User: The target is a Sel1 repeat family protein from Endozoicomonas, possibly a single domain of it, and the binder is a nanobody.

Target: MSLNKKCQGGILAITLLFSLSGWAADFTSLLKQAKSGDEQAMLEAGSLLITGKAKPDSAKQTLSLLEPLVAKGNVQAELMLGKAYRDGLGGVAKDTGKGFELIELAAGRQGKNAEAQYELGKSYYKGVGTDTNLIAAYMWTSLSLDDSEGDFIPAARKQKQALSEMLNSAQRSKANELVSQIKTVYLK

Starting nanobody: QVQLVESGGGLVQAGDSLRLSCAASGRISDVRRMGWFRQAPGKERERVASIYLRLGTLDYADSVKGRFTISRDNAKRTLYLQMNTLKPEDTAVYYCAAFEDPFGIYWGQGTQVTVSS

Here is the predicted structure of the unmutated complex.
């Protein structure tokens, strides 16, 4: 159960070759499935492009995978495309305003996407696609941590800690009031 | 800063249609999302439908999807909810809401919709 603890020099070279070969084969197969309308394949292929694990032919390739899913209200696709526009990922040219609005859409859907809530908090914290707003950043980051799991959690905790140190007690109190309102009305 | 006034509620029969209106006034330039919520007697307020104003994206609760349509008229600063194929379960006070993060949610006074069987 501690296989990830072992460092194996010869296997490193084989692992790198296998990983590169595996990514290329997976992406080509996913693209074929996506062309037949397989929505899970569209999400997975889009994810490889957004995360840099596959190289996009163009912005059009990334958009053609994600935009149809966004049109159907797919929360994961909304977040992926939002990050692509905000950060210029997957060959997509930056449009930080559009990125912010897609992330806001994903974060605001009923009860479902804590990672999107974290990313919305980050957008407010860094002032990307919106003006910097530390109260909003703290609110959304706190929501993202409410009974949540995922790879984003360590980053979200660090972000909340940094924000807590930047706010005074009145601002934290205001943010907590807003968290209560959002949980009760918006995300139910 | 934002004032919302609902109208168009009433008493109807199951299967009927109603159209709710929400007139918005005040400083609406910072409003990014608007929506309709409802509260039935003895229940918590629940989301019905939302519109993200810049993207135009629509979001519906599962219970109303296919029957209700949210729309807007920017010239009149008015949000609409077209409610078709009404059921007794749709009986509630319907509220218009405007969202201006982080400063909260503006609510209208509500309009009663009653659907008799």
């Amino acid at each position: 159960m501690s296989l990830n603890k072992k460092c194996q020099g010869g296997i490193l070279a084989i692992t790198l070759l296998f990983s590169l070969s595996g990514w290329a084969a997976d992406f080509t197969s996913l693209l074929k499935q996506a062309k037949s309308g397989d929505e899970q394949a569209m999400l997975e292929a889009g994810s490889l492009l957004i995360t840099g694990k596959a190289k996009p032919d163009s912005a059009k390739q990334t958009l053609s995978l994600l935009e149809p899913l966004v049109a159907k209200g797919n929360v994961q696709a909304e977040l992926m495309l939002g990050k692509a526009y905000r950060d210029g990922l997957g060959g997509v040219a930056k449009d930080t305003g559009k990125g912010f609005e897609l992330i806001e859409l994903a974060a605001g859907r009923q009860g479902k996407n804590a990672e999107a809530q974290y990313e919305l908090g980050k957008s407010y914290y860094k002032g990307v696609g919106t003006d910097t707003n530390l109260i909003a950043a703290y609110m959304w980051t706190s929501l993202s941590l409410d009974d949540s799991e995922g790879d984003f959690i360590p980053a979200a905790r660090k972000q909340k800690q940094a924000l807590s140190e930047m706010l005074n007690s009145a601002q934290r109190s205001k943010a907590n009031e807003l968290v209560s309102q959002i949980k009760t009305v918006y995300l139910k | 800063q934002v004032q919302l006034v609902e109208s168009g509620g009433g008493l109807v029969q199951a299967g009927d249609s109603l159209r709710l209106s929400c007139a918005a006034s005040g400083r609406i330039s910072d409003v990014r999302r608007m929506g309709w919520f409802r509260q039935a007697p003895g229940k918590e307020r629940e989301r019905v439908a939302s519109i993200y104003l810049r993207l135009g994206t629509l979001d519906y609760a599962d219970s109303v999807k296919g029957r209700f349509t949210i729309s807007r008229d920017n010239a009149k600063r008015t949000l609409y909810l077209q409610m078709n194929t009404l059921k007794p379960e749709d009986t509630a006070v319907y509220y218009c809401a405007a969202f201006e993060d982080p400063f909260g949610i503006y609510w209208g006074q509500g309009t009663q919709v009653t659907v008799s069987s």

How does it sit on the target?

Advisor: The prediction finds no reliable placement for it. All structures and effects here are computed, and none is confirmed by experiment. Numbering runs sequentially along each chain, without an antibody scheme. Mutations are always in the nanobody, and each variant is compared with the template, the best design so far.

User: What does D59→N do in CDR2?

Advisor: D59 has no dependable contacts to begin with. With asparagine the modelled interface deteriorates. The variant also lacks a settled position, so contacts cannot explain the result, and D59 stays.

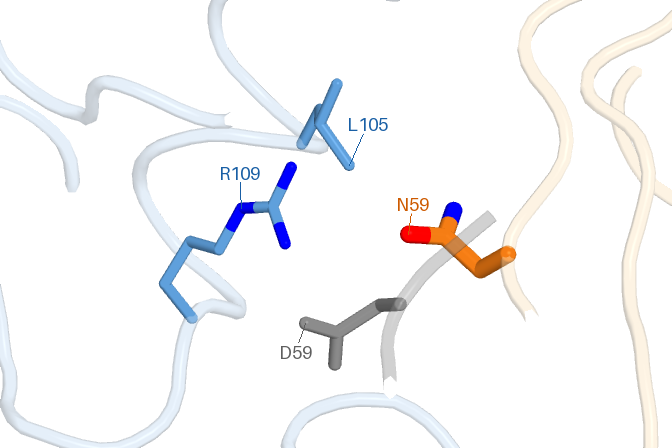
D59→N near target L105 and R109, with the old side chain gray, the new one orange and target residues blue. The close-ups each come from a single predicted structure, whose polar contacts are dashed; the discussion ignores those that don't recur across predictions.

User: And L55→K, in the same loop?

Advisor: L55 likewise has no known partner yet. The modelled interface deteriorates here too. Placement remains uncertain, leaving no structural explanation, and the template keeps leucine.

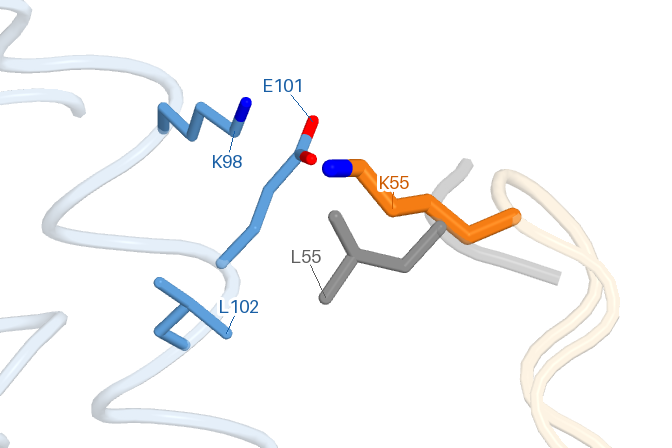
L55→K with target K98, E101 and L102.

User: What about Y52→W, also in CDR2?

Advisor: Y52 has no contacts that can be trusted. This mutation improves the modelled interface greatly. The nanobody now takes a defined position, with W52 against target E104, L105, G108 and Y186. Glycine has no side chain, so G108 plausibly leaves room for a broad ring to lie on the helix. This variant becomes the template.

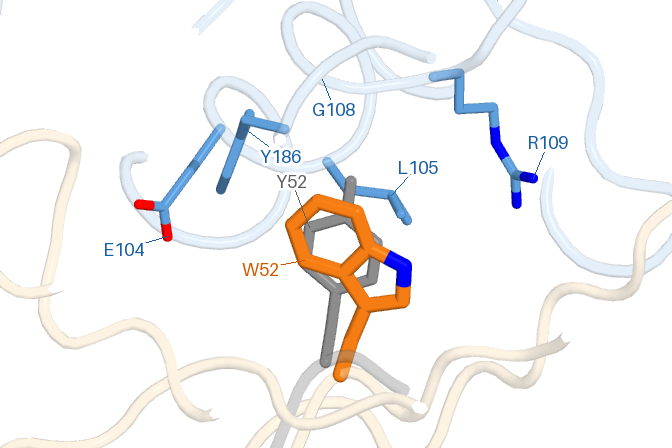
Y52→W with target E104, L105, G108, R109 and Y186.

User: Suppose R32→K and R33→H in CDR1 come together with F103→L in CDR3.

Advisor: R32 rests against target F100 and forms a salt bridge with E104. R33 lies on target Y186 and hydrogen-bonds to its backbone, while F103 contacts target I135, A136 and L178. Together the mutations make the modelled interface deteriorate, so none is kept. K32 loses the salt bridge, H33 still bonds with Y186, and L103 only grazes L178. Either weakened site could contribute.

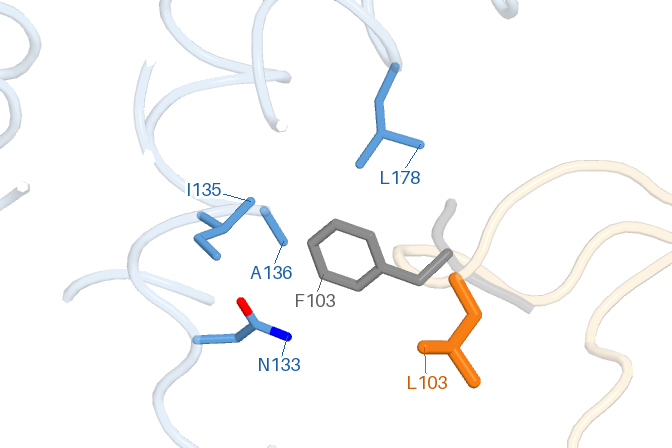
F103→L in the combined variant, with target N133, I135, A136 and L178.

User: What does F103→L do alone?

Advisor: It removes the ring that meets target I135, A136 and L178, and again the modelled interface deteriorates. Of those, leucine keeps only L178. Nanobody R33 also loses its backbone bond to target Y186, and framework R47 lets go of target K188. The smaller side chain may shift the fit beyond its own site. F103 stays.

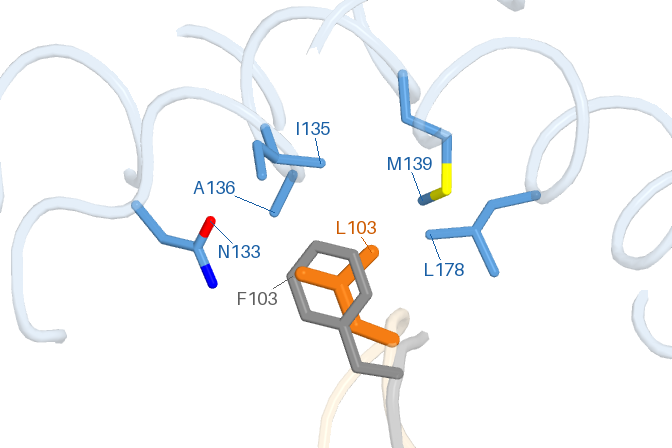
F103→L with target N133, I135, A136, M139 and L178.

User: And F103→H?

Advisor: The same contacts with target I135, A136 and L178 are at stake. The modelled interface improves, and H103 enters the template. Histidine only brushes target K174 and L178, so its own contacts don't explain the gain. Elsewhere, nanobody R32 gains a salt bridge to target E101, and nanobody D101 bonds to target W140 while nearing the like-charged E104. A subtle repositioning may be responsible, though that W140 bond also appears in the rejected triple mutant.

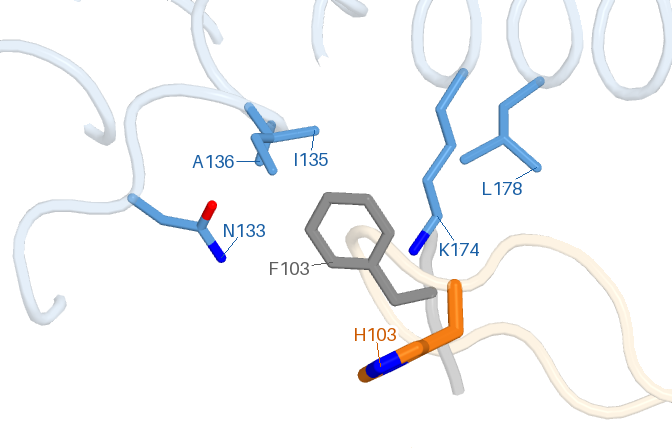
F103→H with target N133, I135, A136, K174 and L178.

User: How does W52→F fare with F99→V and P102→D in CDR3?

Advisor: In this template W52 touches target L105, G108 and R109, F99 touches Y186, and P102 touches N133, I135 and A136. The combination improves the modelled interface, and all three are carried forward. F52 covers target E104, L105 and G108, V99 still reaches Y186, and D102 hydrogen-bonds to N133, which proline's side chain cannot do. Nanobody R33 gains a salt bridge to target E104, and R47 bonds to the backbone of target G108 and Y186, though R32 loses its bridge to E101. The new polar contacts may help, but no single mutation can take the credit.

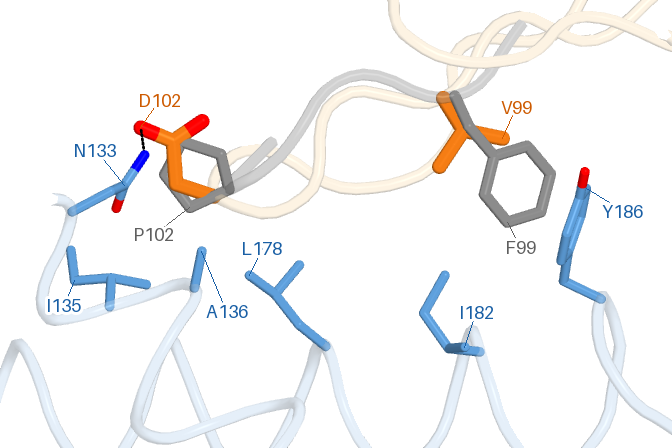
P102→D and F99→V with target N133, I135, A136, L178, I182 and Y186.

User: What happens with R33→F?

Advisor: R33 now bridges to target E104 and both lies against and hydrogen-bonds to Y186. The modelled interface deteriorates sharply. Phenylalanine touches target E104, G108 and Y186 but offers neither a charge nor a hydrogen bond, so filling the space appears insufficient. R33 stays.

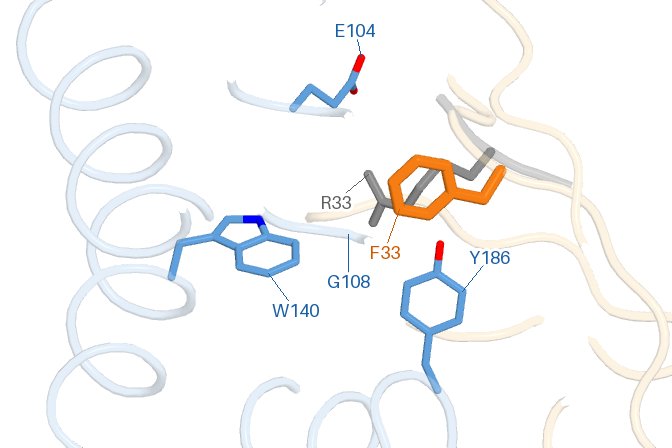
R33→F with target E104, G108, W140 and Y186.

User: Consider S29→D and R33→L in CDR1, plus R54→A in CDR2.

Advisor: S29 has no consistent partner, R33 holds target E104 and Y186, and R54 rests against target E101. The result is a large deterioration of the modelled interface, and the template stands. D29 finds no steady partner either, A54 still touches E101, and L33 keeps only nonpolar contact with Y186. Lost bonds probably matter, and all three mutations also make the nanobody more negative, which may be unfavorable near these glutamates.

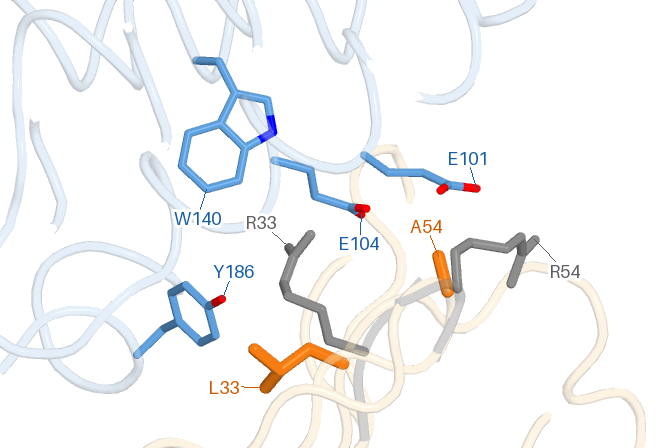
R33→L and R54→A with target E101, E104, W140 and Y186.

User: And R33→L by itself?

Advisor: Arginine's links to target E104 and Y186 are again at issue. The modelled interface deteriorates, though less than in the combination, suggesting that S29→D, R54→A or both add a cost. L33 hardly reaches Y186, and framework F37 and R47 lose contacts with that tyrosine. Arginine seems to support the surrounding fit, and it is retained.

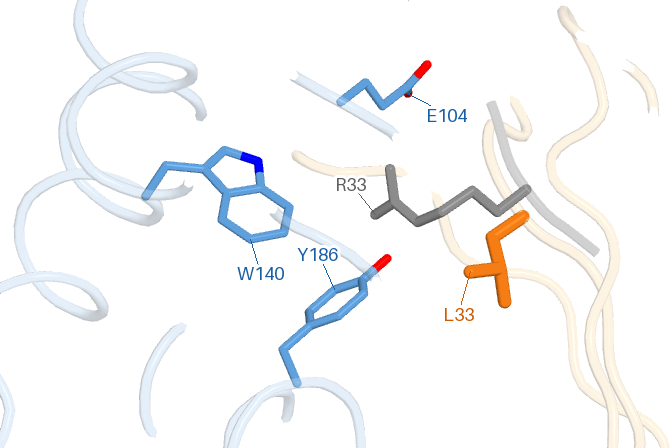
R33→L with target E104, W140 and Y186.

User: What about V99→L, G104→S and I105→L, all in CDR3?

Advisor: V99 touches target Y186, and G104 skims L178 and Q181. I105 nestles against target Q181, I182 and V185, with its backbone bonded to Q181. With this set the modelled interface deteriorates, so it is dropped. L99 adds target I182, but S104 has no stable contact, L105 keeps only V185, and nanobody R33 loses its bonds to target E104 and Y186. The loop probably fits the helix less well, though the responsible mutation is unclear.

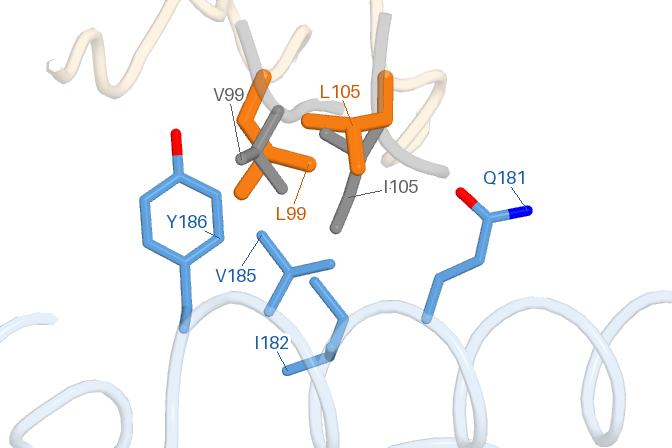
I105→L and V99→L with target Q181, I182, V185 and Y186.

User: What does T57→A do in CDR2?

Advisor: T57 leans on target L105. The modelled interface is essentially unchanged. Alanine keeps that contact, suggesting that threonine's hydroxyl contributes little. Nearby residues add contacts with target R109 and Q110 without a net benefit, and the template keeps T57.

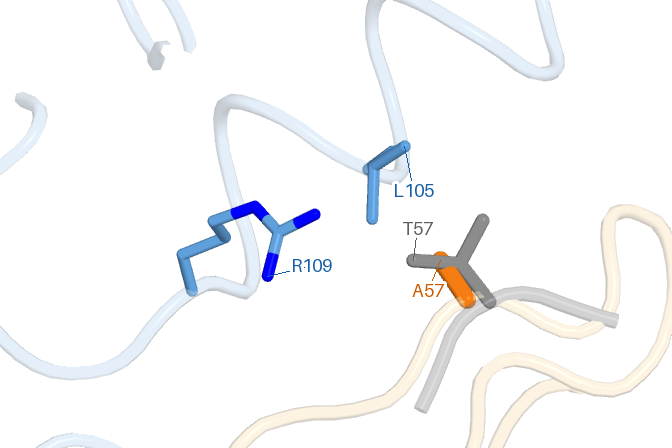
T57→A with target L105 and R109.

User: And G104→R?

Advisor: The glycine makes only glancing contact with target L178 and Q181. Arginine makes the modelled interface deteriorate badly. Its positive charge lands near target K174, and nanobody R47 loses its backbone bonds to target G108 and Y186. Repulsion and added bulk are both plausible causes. G104 stays.

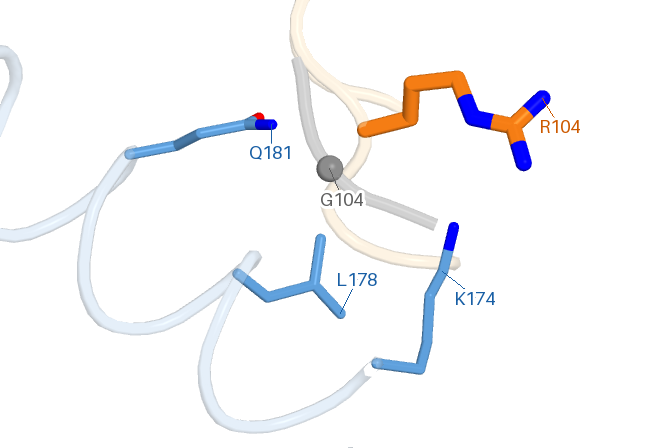
G104→R with target K174, L178 and Q181.

User: How about R32→L, D102→K and I105→T together?

Advisor: R32 contacts target F100 and bridges to E104, D102 bonds to N133 beside I135, and I105 sits against Q181, I182 and V185. The modelled interface deteriorates severely, and the variant is discarded. It can no longer be placed reliably. Removing a charge, reversing another and shrinking a hydrophobic side chain could each contribute.

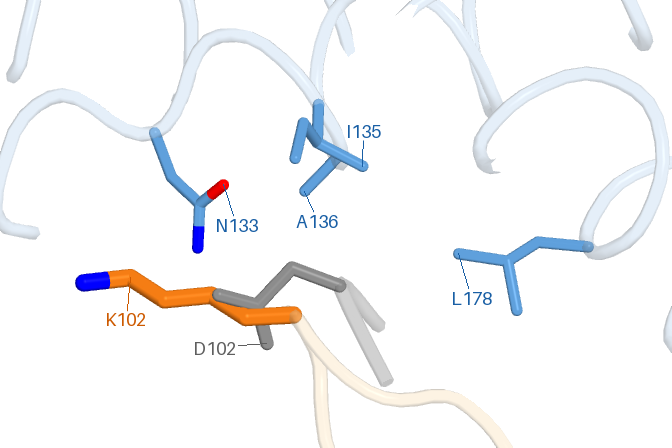
D102→K, with the variant laid onto the template's pose, beside target N133, I135, A136 and L178.

User: What does I105→W do?

Advisor: It replaces the isoleucine lying against target Q181, I182 and V185. The modelled interface deteriorates a great deal, and no trustworthy placement remains. Tryptophan may be too bulky for a spot that seems to suit isoleucine's compact, branched shape. I105 stays.

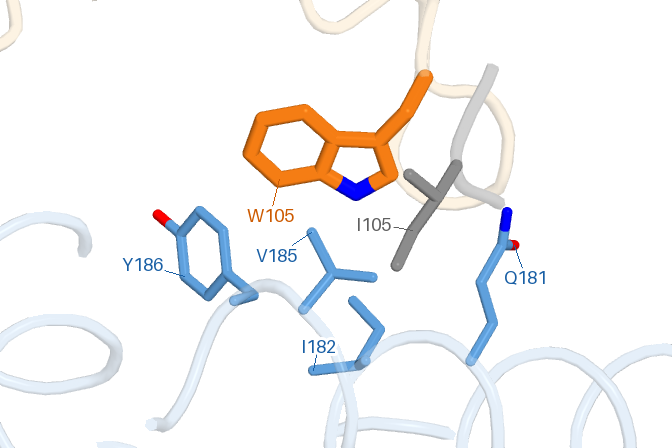
I105→W with target Q181, I182, V185 and Y186.

User: And R33→Y?

Advisor: R33 supplies a salt bridge to target E104 and a hydrogen bond to Y186. With tyrosine, the modelled interface deteriorates steeply. The ring makes only faint contact with Y186, and nanobody R47 loses a hydrogen bond there too. A hydroxyl apparently cannot replace arginine's reach and charge, so R33 remains.

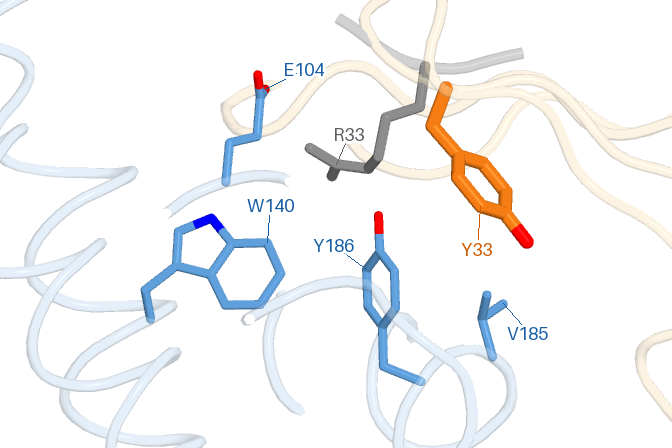
R33→Y with target E104, W140, V185 and Y186.

User: What about D59→Y?

Advisor: In the template, D59 forms a salt bridge with target R109. The modelled interface deteriorates substantially. Tyrosine instead touches and hydrogen-bonds to target Q110, which probably fails to make up for the lost charge pair. D59 is kept.

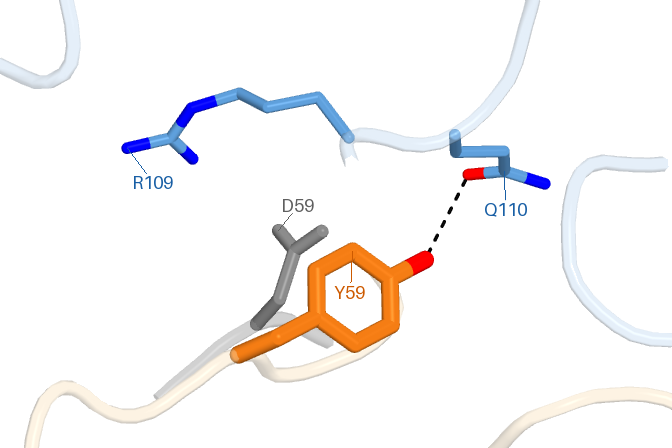
D59→Y with target R109 and Q110.

User: Which design is best overall?

Advisor: The template carrying Y52→F, F99→V, P102→D and F103→H relative to the start. Its modelled interface is greatly improved and confidently placed.

Final nanobody: QVQLVESGGGLVQAGDSLRLSCAASGRISDVRRMGWFRQAPGKERERVASIFLRLGTLDYADSVKGRFTISRDNAKRTLYLQMNTLKPEDTAVYYCAAVEDDHGIYWGQGTQVTVSS

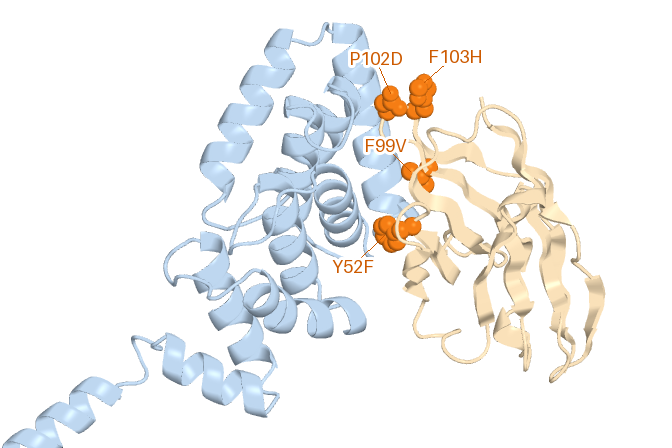
The final complex, with the target pale blue, the nanobody pale orange and side chains that differ from the start as orange spheres.

User: What does this target want from a binder?

Advisor: The predictions favor complementary charges around snug hydrophobic contacts. Nanobody R32 and R33 pair with target E104, and D59 pairs with target R109. Target Y186 is a hub, met by nanobody R33, F37, R47 and V99. Position 52 suits tryptophan or phenylalanine over target L105 and G108, while position 57 tolerates alanine.

In CDR3, the predictions favor histidine at 103, glycine at 104 and isoleucine at 105, the last against target Q181, I182 and V185. Nanobody D101 bonds to target Y124 and W140, and D102 to N133, although their individual contributions are not isolated.

They disfavor aromatic or aliphatic replacements for R33, losing the acid at 59, leucine at 103, a bulky positive residue at 104 near target K174, and a large ring at 105.